Client: The target is pyrimidine/purine nucleoside phosphorylase, with this sequence: MLKHNTYFDGRVQSVGFERNGLKATVGVIEPGEYHFGTGAAERMTVTSGQLKVKQAGGNDWVTYPQGTSFEVAANSGFDVQAVGGPAAYLCEFLG

The starting nanobody, numbered sequentially along its chain, is: QVQLQESGGGLVQAGGSLRLSCAASGRTDNIYYTGWFRQAPGKEREFVAAIDLPVDLTNYADSVKGRFTISRDNAKNTVYLQMNSLKPEDTAVYYCAASRSPRGPEKYDYWGQGTQVTVSS

The two are predicted to dock like this:
């Protein structure tokens, strides 16, 4: 059975799986601004829509359109916005 | 409001095993990450192990990797730390901590009172 994860009262939801021995999730983010920490390093790939991202320790928001990726170091975090509509992503844990 | 209660500490001979429990009560639906820390007398509190509850991803300090295992029982809102092959340097007060930050704890919002683990030669 696939594992369904819910964050922020359902405004961010994902389904988890494993691929090539590493955990991953596919998810959707409703419009809004959210904060995630990172226990493990992560690669985030935008699969639909776009995300604006500000990494911990950084000052700038960067826009990632569909098909682009960003990485966040372990023991860090990022702020993320879905603007103008929902956005979908693939998150790969780089353990 | 979340309350964390550790149990399972005690005195054990080197090479032995103990299982610690961290039972959570209160508003636990927003707890995404649970970790174990320890503090020996005169030393700073140090990270031991943690689990990302939604993703079920575990992480361990190098000093305990291969000897300690973190696990969970969602039905009981309880996280466990199985400690095997214990050494005198594992002697410390062990604290359970929980975070409302999804996918990683930049800080832990709730802490238990601690449980003493003493490993004798």

Consultant: Every structure and binding effect discussed here is a computational prediction, and none is a laboratory measurement.

Client: What does G104R in CDR3 do?

Consultant: Predicted affinity is higher. The binder's Gly104 only grazes target Gly37, Thr38 and Gly39, whereas arginine rests against target His35, probably supplying surface that glycine lacks. Elsewhere, binder Tyr32 gains a hydrogen bond to the target's Thr6 backbone, Asp56 forms a salt bridge with target Lys23, and Arg103 reaches target Phe8. In exchange, binder Pro102 loses target Phe36 and its backbone bond to Gly37, and Arg103 loses its backbone bond to target Gly39. This variant becomes the running best.

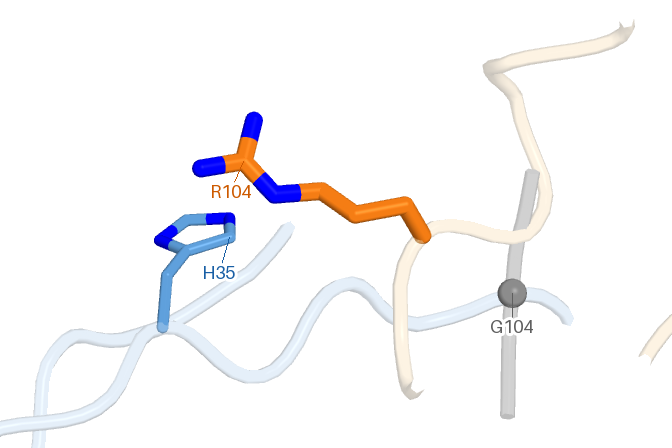
G104R beside target His35, with the old binder laid onto the new pose; old side chains are gray, new ones orange and target residues blue. Dashes in these pictures mark polar contacts in a single prediction; the discussion ignores those that don't recur across predictions.

Client: What about Y32F/V55F/R103G?

Consultant: Predicted binding is far weaker. The variant has no reliable placement on the target, so only the old contacts can guide us. Phenylalanine removes the hydroxyl from Tyr32 in CDR1 and adds bulk where Val55 in CDR2 meets target Phe93. Glycine strips away Arg103's contacts with target Tyr7, Phe8 and Phe36 and its salt bridge to Glu42. Any of these could be responsible.

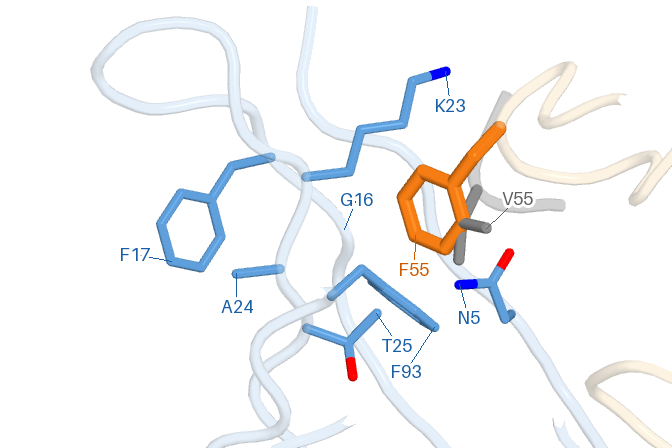
V55F among target residues including Lys23, Ala24, Thr25 and Phe93.

Client: And Y32S by itself?

Consultant: It is predicted to be very damaging, and the binder's position becomes uncertain. Tyr32 lies against target Tyr7 while hydrogen bonding to the Thr6 backbone. Serine keeps a hydroxyl, but presumably has neither the reach for that bond nor the surface to cover an aromatic ring.

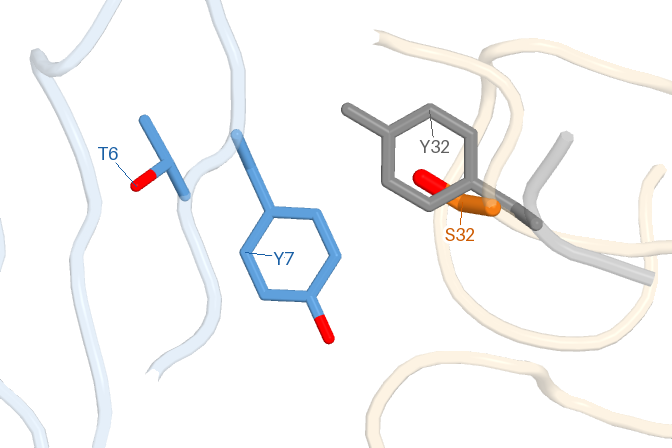
Y32S with target Thr6 and Tyr7.

Client: How does R100E/P102R/P105T fare in CDR3?

Consultant: Predicted affinity is much lower, with no dependable binding arrangement. Arg100 has no steady target contact, but Pro102 sits against target Tyr7 and Phe8, and Pro105 against Gly37 and Thr38. Replacing both prolines may loosen the loop, and reversing the charge at 100 could also matter. Their effects cannot be separated.

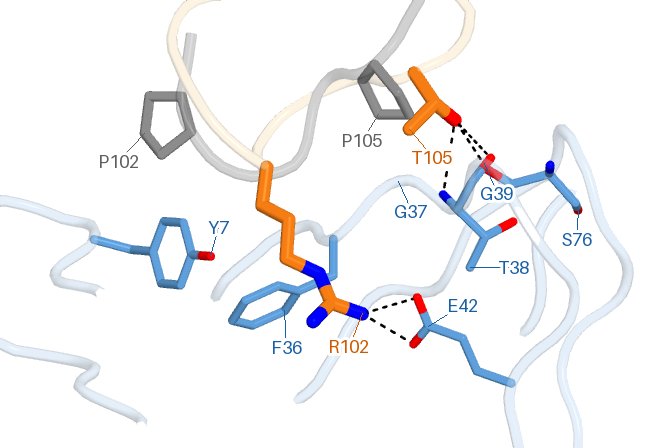
P102R and P105T near target Tyr7, Phe36, Gly37 and Thr38.

Client: What happens with Y32E/V55F/P102I?

Consultant: The combination is predicted to be very harmful, and the model cannot settle on a complex. Glutamate puts a charge where Tyr32's ring meets target Tyr7, phenylalanine may crowd target Phe93, and isoleucine removes Pro102's backbone constraint beside target Tyr7 and Phe8. No single substitution can be blamed.

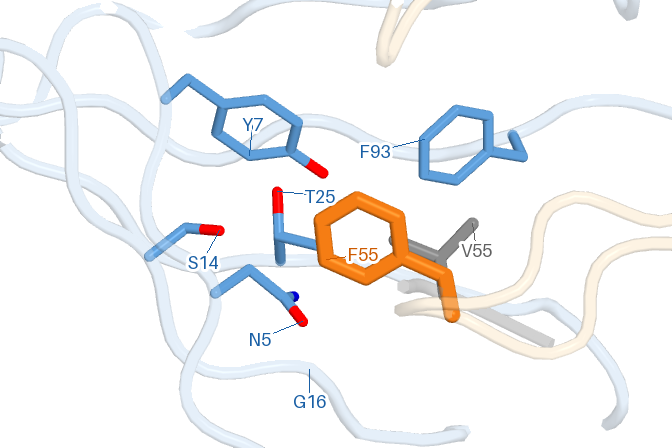
V55F near target Asn5, Tyr7, Thr25 and Phe93, with the variant laid onto the earlier design's pose.

Client: Does P54Q in CDR2 change anything?

Consultant: It makes predicted binding much weaker. Pro54 nestles against Asn5 and Tyr7 on a target strand. Glutamine is more flexible and can hydrogen bond, but this variant has no trustworthy pose in which to see what it does. Losing proline's rigidity may be costly in this particular sequence.

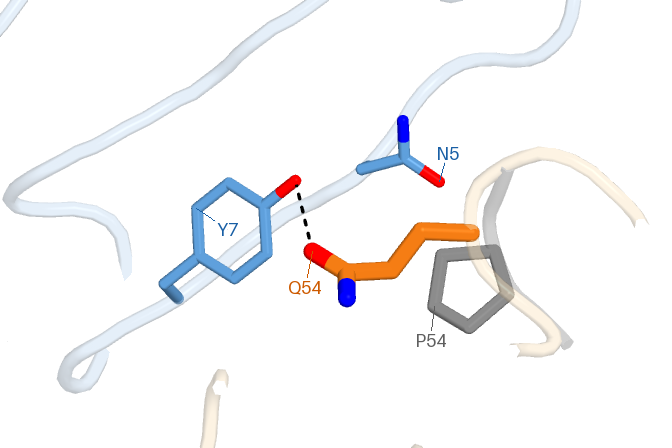
P54Q beside target Asn5 and Tyr7.

Client: What comes of Y32W/P54R/P105A?

Consultant: Much lower predicted affinity, and no convincing docking. Tyr32 and Pro54 both touch target Tyr7, so tryptophan and arginine bring more bulk to the same spot, while Tyr32's hydroxyl disappears. Alanine offers target Gly37 and Thr38 less surface than Pro105 does. These are plausible costs, though none is isolated.

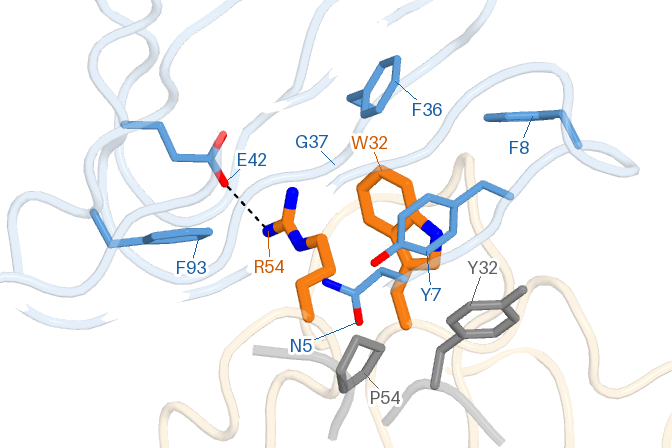
P54R and Y32W with target residues including Asn5, Tyr7, Phe8 and Phe93.

Client: And P102R/R103K/P105V?

Consultant: This set is predicted to be severely damaging, leaving the complex ill defined. Lysine keeps Arg103's charge but lacks its flat guanidinium group, which suits aromatic neighbors such as target Tyr7, Phe8 and Phe36. Both flanking prolines also go, which may disturb the backbone bond between binder residue 103 and target Gly37.

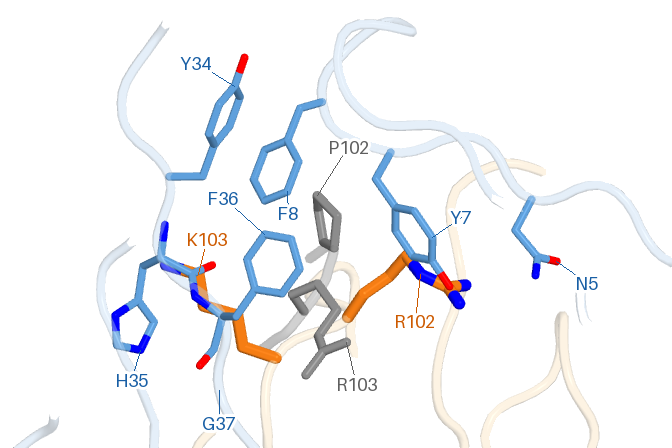
R103K and P102R near target Tyr7, Phe8, Phe36 and Gly37, with the variant laid onto the earlier design's pose.

Client: What does P102I do alone?

Consultant: Predicted binding is far weaker, and no credible pose emerges. Isoleucine is hydrophobic and looks a reasonable partner for target Tyr7 and Phe8, which Pro102 touches, so the old contacts do not explain the loss. A change in loop shape is one possibility.

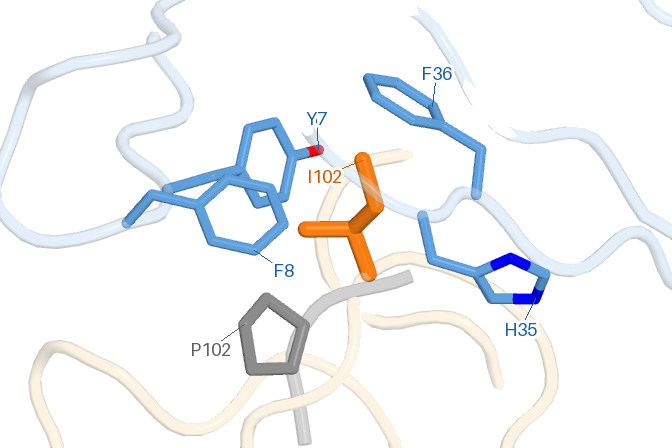
P102I near target Tyr7, Phe8, His35 and Phe36.

Client: What about P54Q/S101D/P102I?

Consultant: Together they are predicted to be advantageous. Gln54 keeps proline's contacts with target Asn5 and Tyr7 and adds a hydrogen bond to Tyr7. Ile102 keeps target Tyr7 and Phe8, reaches Phe36 and pairs its backbone with Gly37. Unlike proline, it has a backbone NH to offer. Binder Val55 also gains target Lys23 and Ala24, with a backbone hydrogen bond to Lys23. Meanwhile, Asp56 loses its salt bridge and Arg103 leaves target Tyr7 and Phe36.

Client: How does that square with P54Q and P102I individually?

Consultant: Each is predicted to be very harmful alone, so their effects evidently depend on context. Asp101, like the serine it replaces, has no steady target contact. It might shape CDR3, or the other two might need each other, but no variant distinguishes these ideas. All three join G104R in the running best.

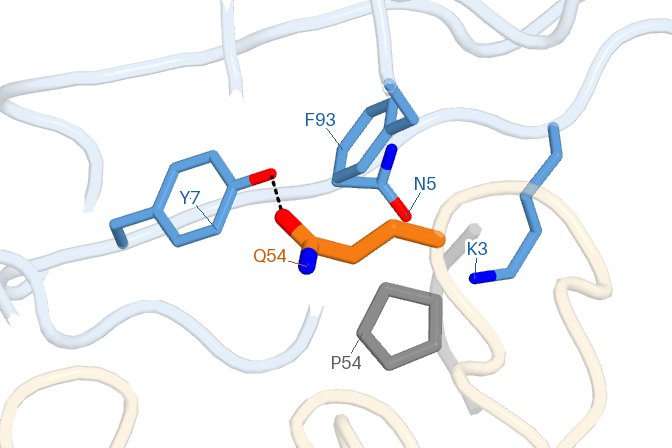
P54Q with target Lys3, Asn5, Tyr7 and Phe93.

Client: On that background, how does D52E in CDR2 do?

Consultant: Predicted affinity is far lower. Aspartate and glutamate both just brush target Phe93, so the contacts offer no explanation. The extra methylene may upset the loop's own geometry.

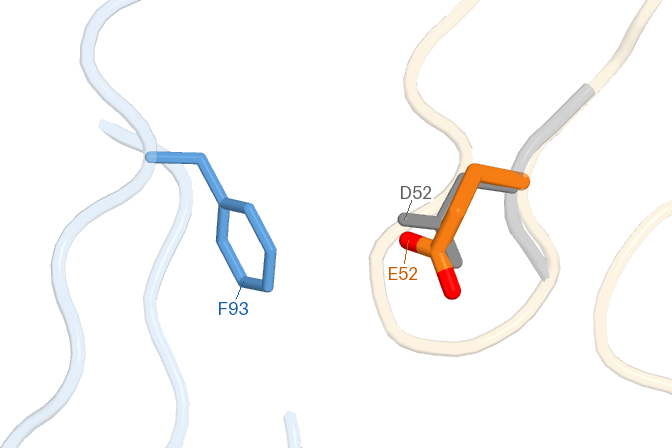
D52E near target Phe93.

Client: What is the effect of N30D/I102F/P105Y?

Consultant: It is predicted to be strongly harmful, with the binder's placement unresolved. Asn30 in CDR1 hydrogen bonds to target Thr6, and aspartate cannot donate through its side chain as asparagine can. Large rings may also fit poorly where Ile102 meets the target's aromatic cluster and Pro105 meets Gly37 and Thr38. The cause could be any or all of them.

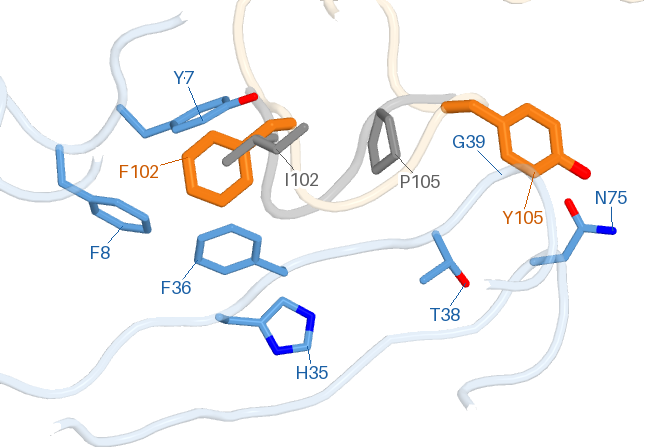
I102F and P105Y near target Tyr7, Phe8, Phe36 and Thr38.

Client: And L53K in CDR2?

Consultant: Predicted binding becomes much weaker. Leu53 makes a backbone hydrogen bond with target Lys3, whereas Lys53 loses it and only skims Lys3 and Asn5. Binder Asp56 gains a salt bridge to Lys3, apparently too little to compensate. With binder Arg72 already near Lys3 in the starting design, another positive charge may be unwelcome here.

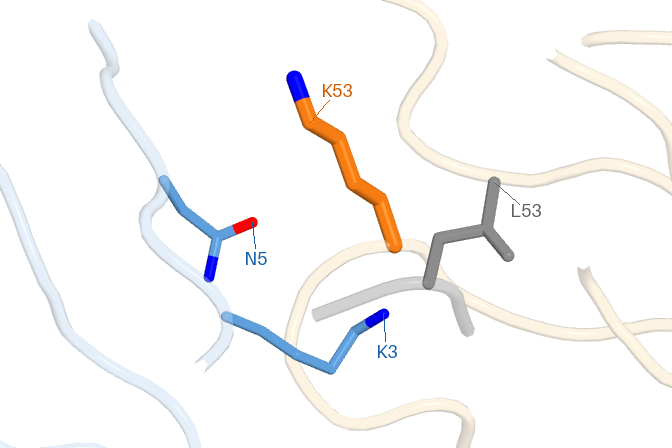
L53K beside target Lys3 and Asn5.

Client: How about L57D/I102K/P105E?

Consultant: These substitutions are predicted to be highly damaging, and no pose can be trusted. Each puts a charge in place of a nonpolar contact: Leu57 in CDR2 with target Lys23 and Phe93, Ile102 with Tyr7, Phe8 and Phe36, and Pro105 with Gly37 and Thr38. Burying charges is generally costly, though their individual shares are unknown.

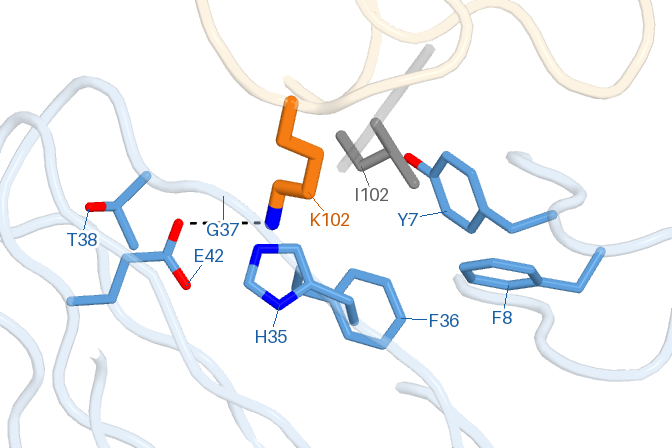
I102K among target residues including Tyr7, Phe8, Phe36 and Glu42.

Client: What does D56G/L57M/P105R give?

Consultant: Far lower predicted affinity, without a well-defined complex. Asp56 now has only slight contact with target Lys23, but glycine could make CDR2 floppier. Methionine changes the shape that Leu57 presents to target Lys23 and Phe93, and arginine replaces compact Pro105 with a long, charged chain. Which matters most is unclear.

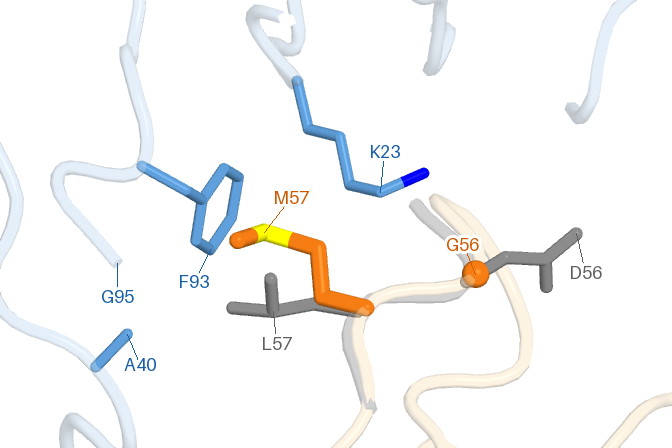
L57M and D56G near target Lys23 and Phe93, with the variant laid onto the earlier design's pose.

Client: And Y32V?

Consultant: Predicted binding is weaker. Valine loses Tyr32's hydrogen bond to the target's Thr6 backbone and hardly reaches Tyr7. Together with the serine result, this suggests that neither a small hydrophobic side chain nor a short polar one can stand in for tyrosine.

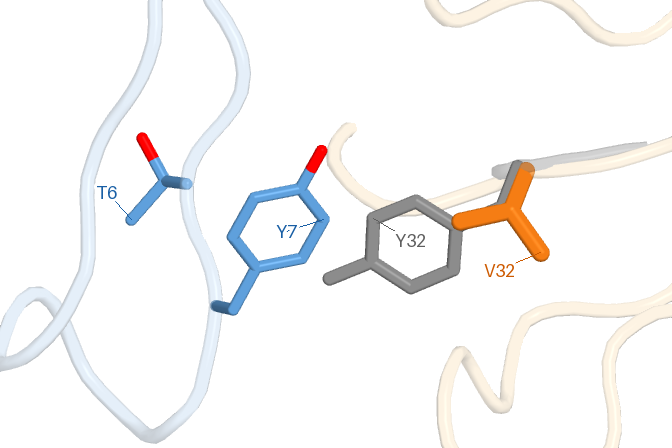
Y32V with target Thr6 and Tyr7.

Client: Which design is best overall?

Consultant: The one carrying P54Q/S101D/P102I/G104R. Its predicted binding is far stronger than that of the starting design, although its modelled interface is only moderately certain. Its sequence is: QVQLQESGGGLVQAGGSLRLSCAASGRTDNIYYTGWFRQAPGKEREFVAAIDLQVDLTNYADSVKGRFTISRDNAKNTVYLQMNSLKPEDTAVYYCAASRDIRRPEKYDYWGQGTQVTVSS

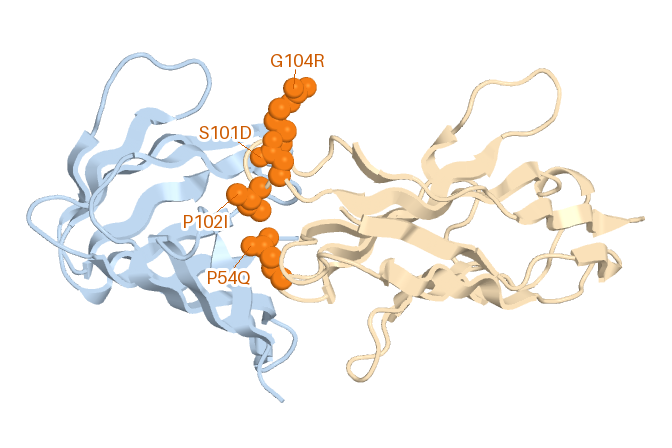
The whole final complex, with the target pale blue, the binder pale orange and side chains that differ from the start as orange spheres.

Client: So what does this target want from a binder?

Consultant: The predictions favor covering target Tyr7 from all three CDRs: tyrosine at 32 for its ring and hydrogen bond, glutamine at 54 for polar contact, and hydrophobic isoleucine at 102, which also meets target Phe8 and Phe36. Gln54 and Ile102 are favored only as a set with Asp101. Arginine is preferred to glycine at 104, although its His35 contact is not evident in the final model.

Around that center, the model has binder Asn30 bonding to target Thr6, Leu53 bonding through its backbone to Lys3, and nonpolar Val55 and Leu57 covering Lys23 and Phe93. Binder Ile102 and Arg103 pair their backbones with target Gly37, while Arg103 lies against Phe8 and His35 and compact Pro105 against Gly37 and Thr38.

The predictions argue against small side chains at 32, glutamate at 52 and lysine at 53. They also discourage adding charge or bulk at 55, 57, 102 and 105, though that evidence comes from combined substitutions.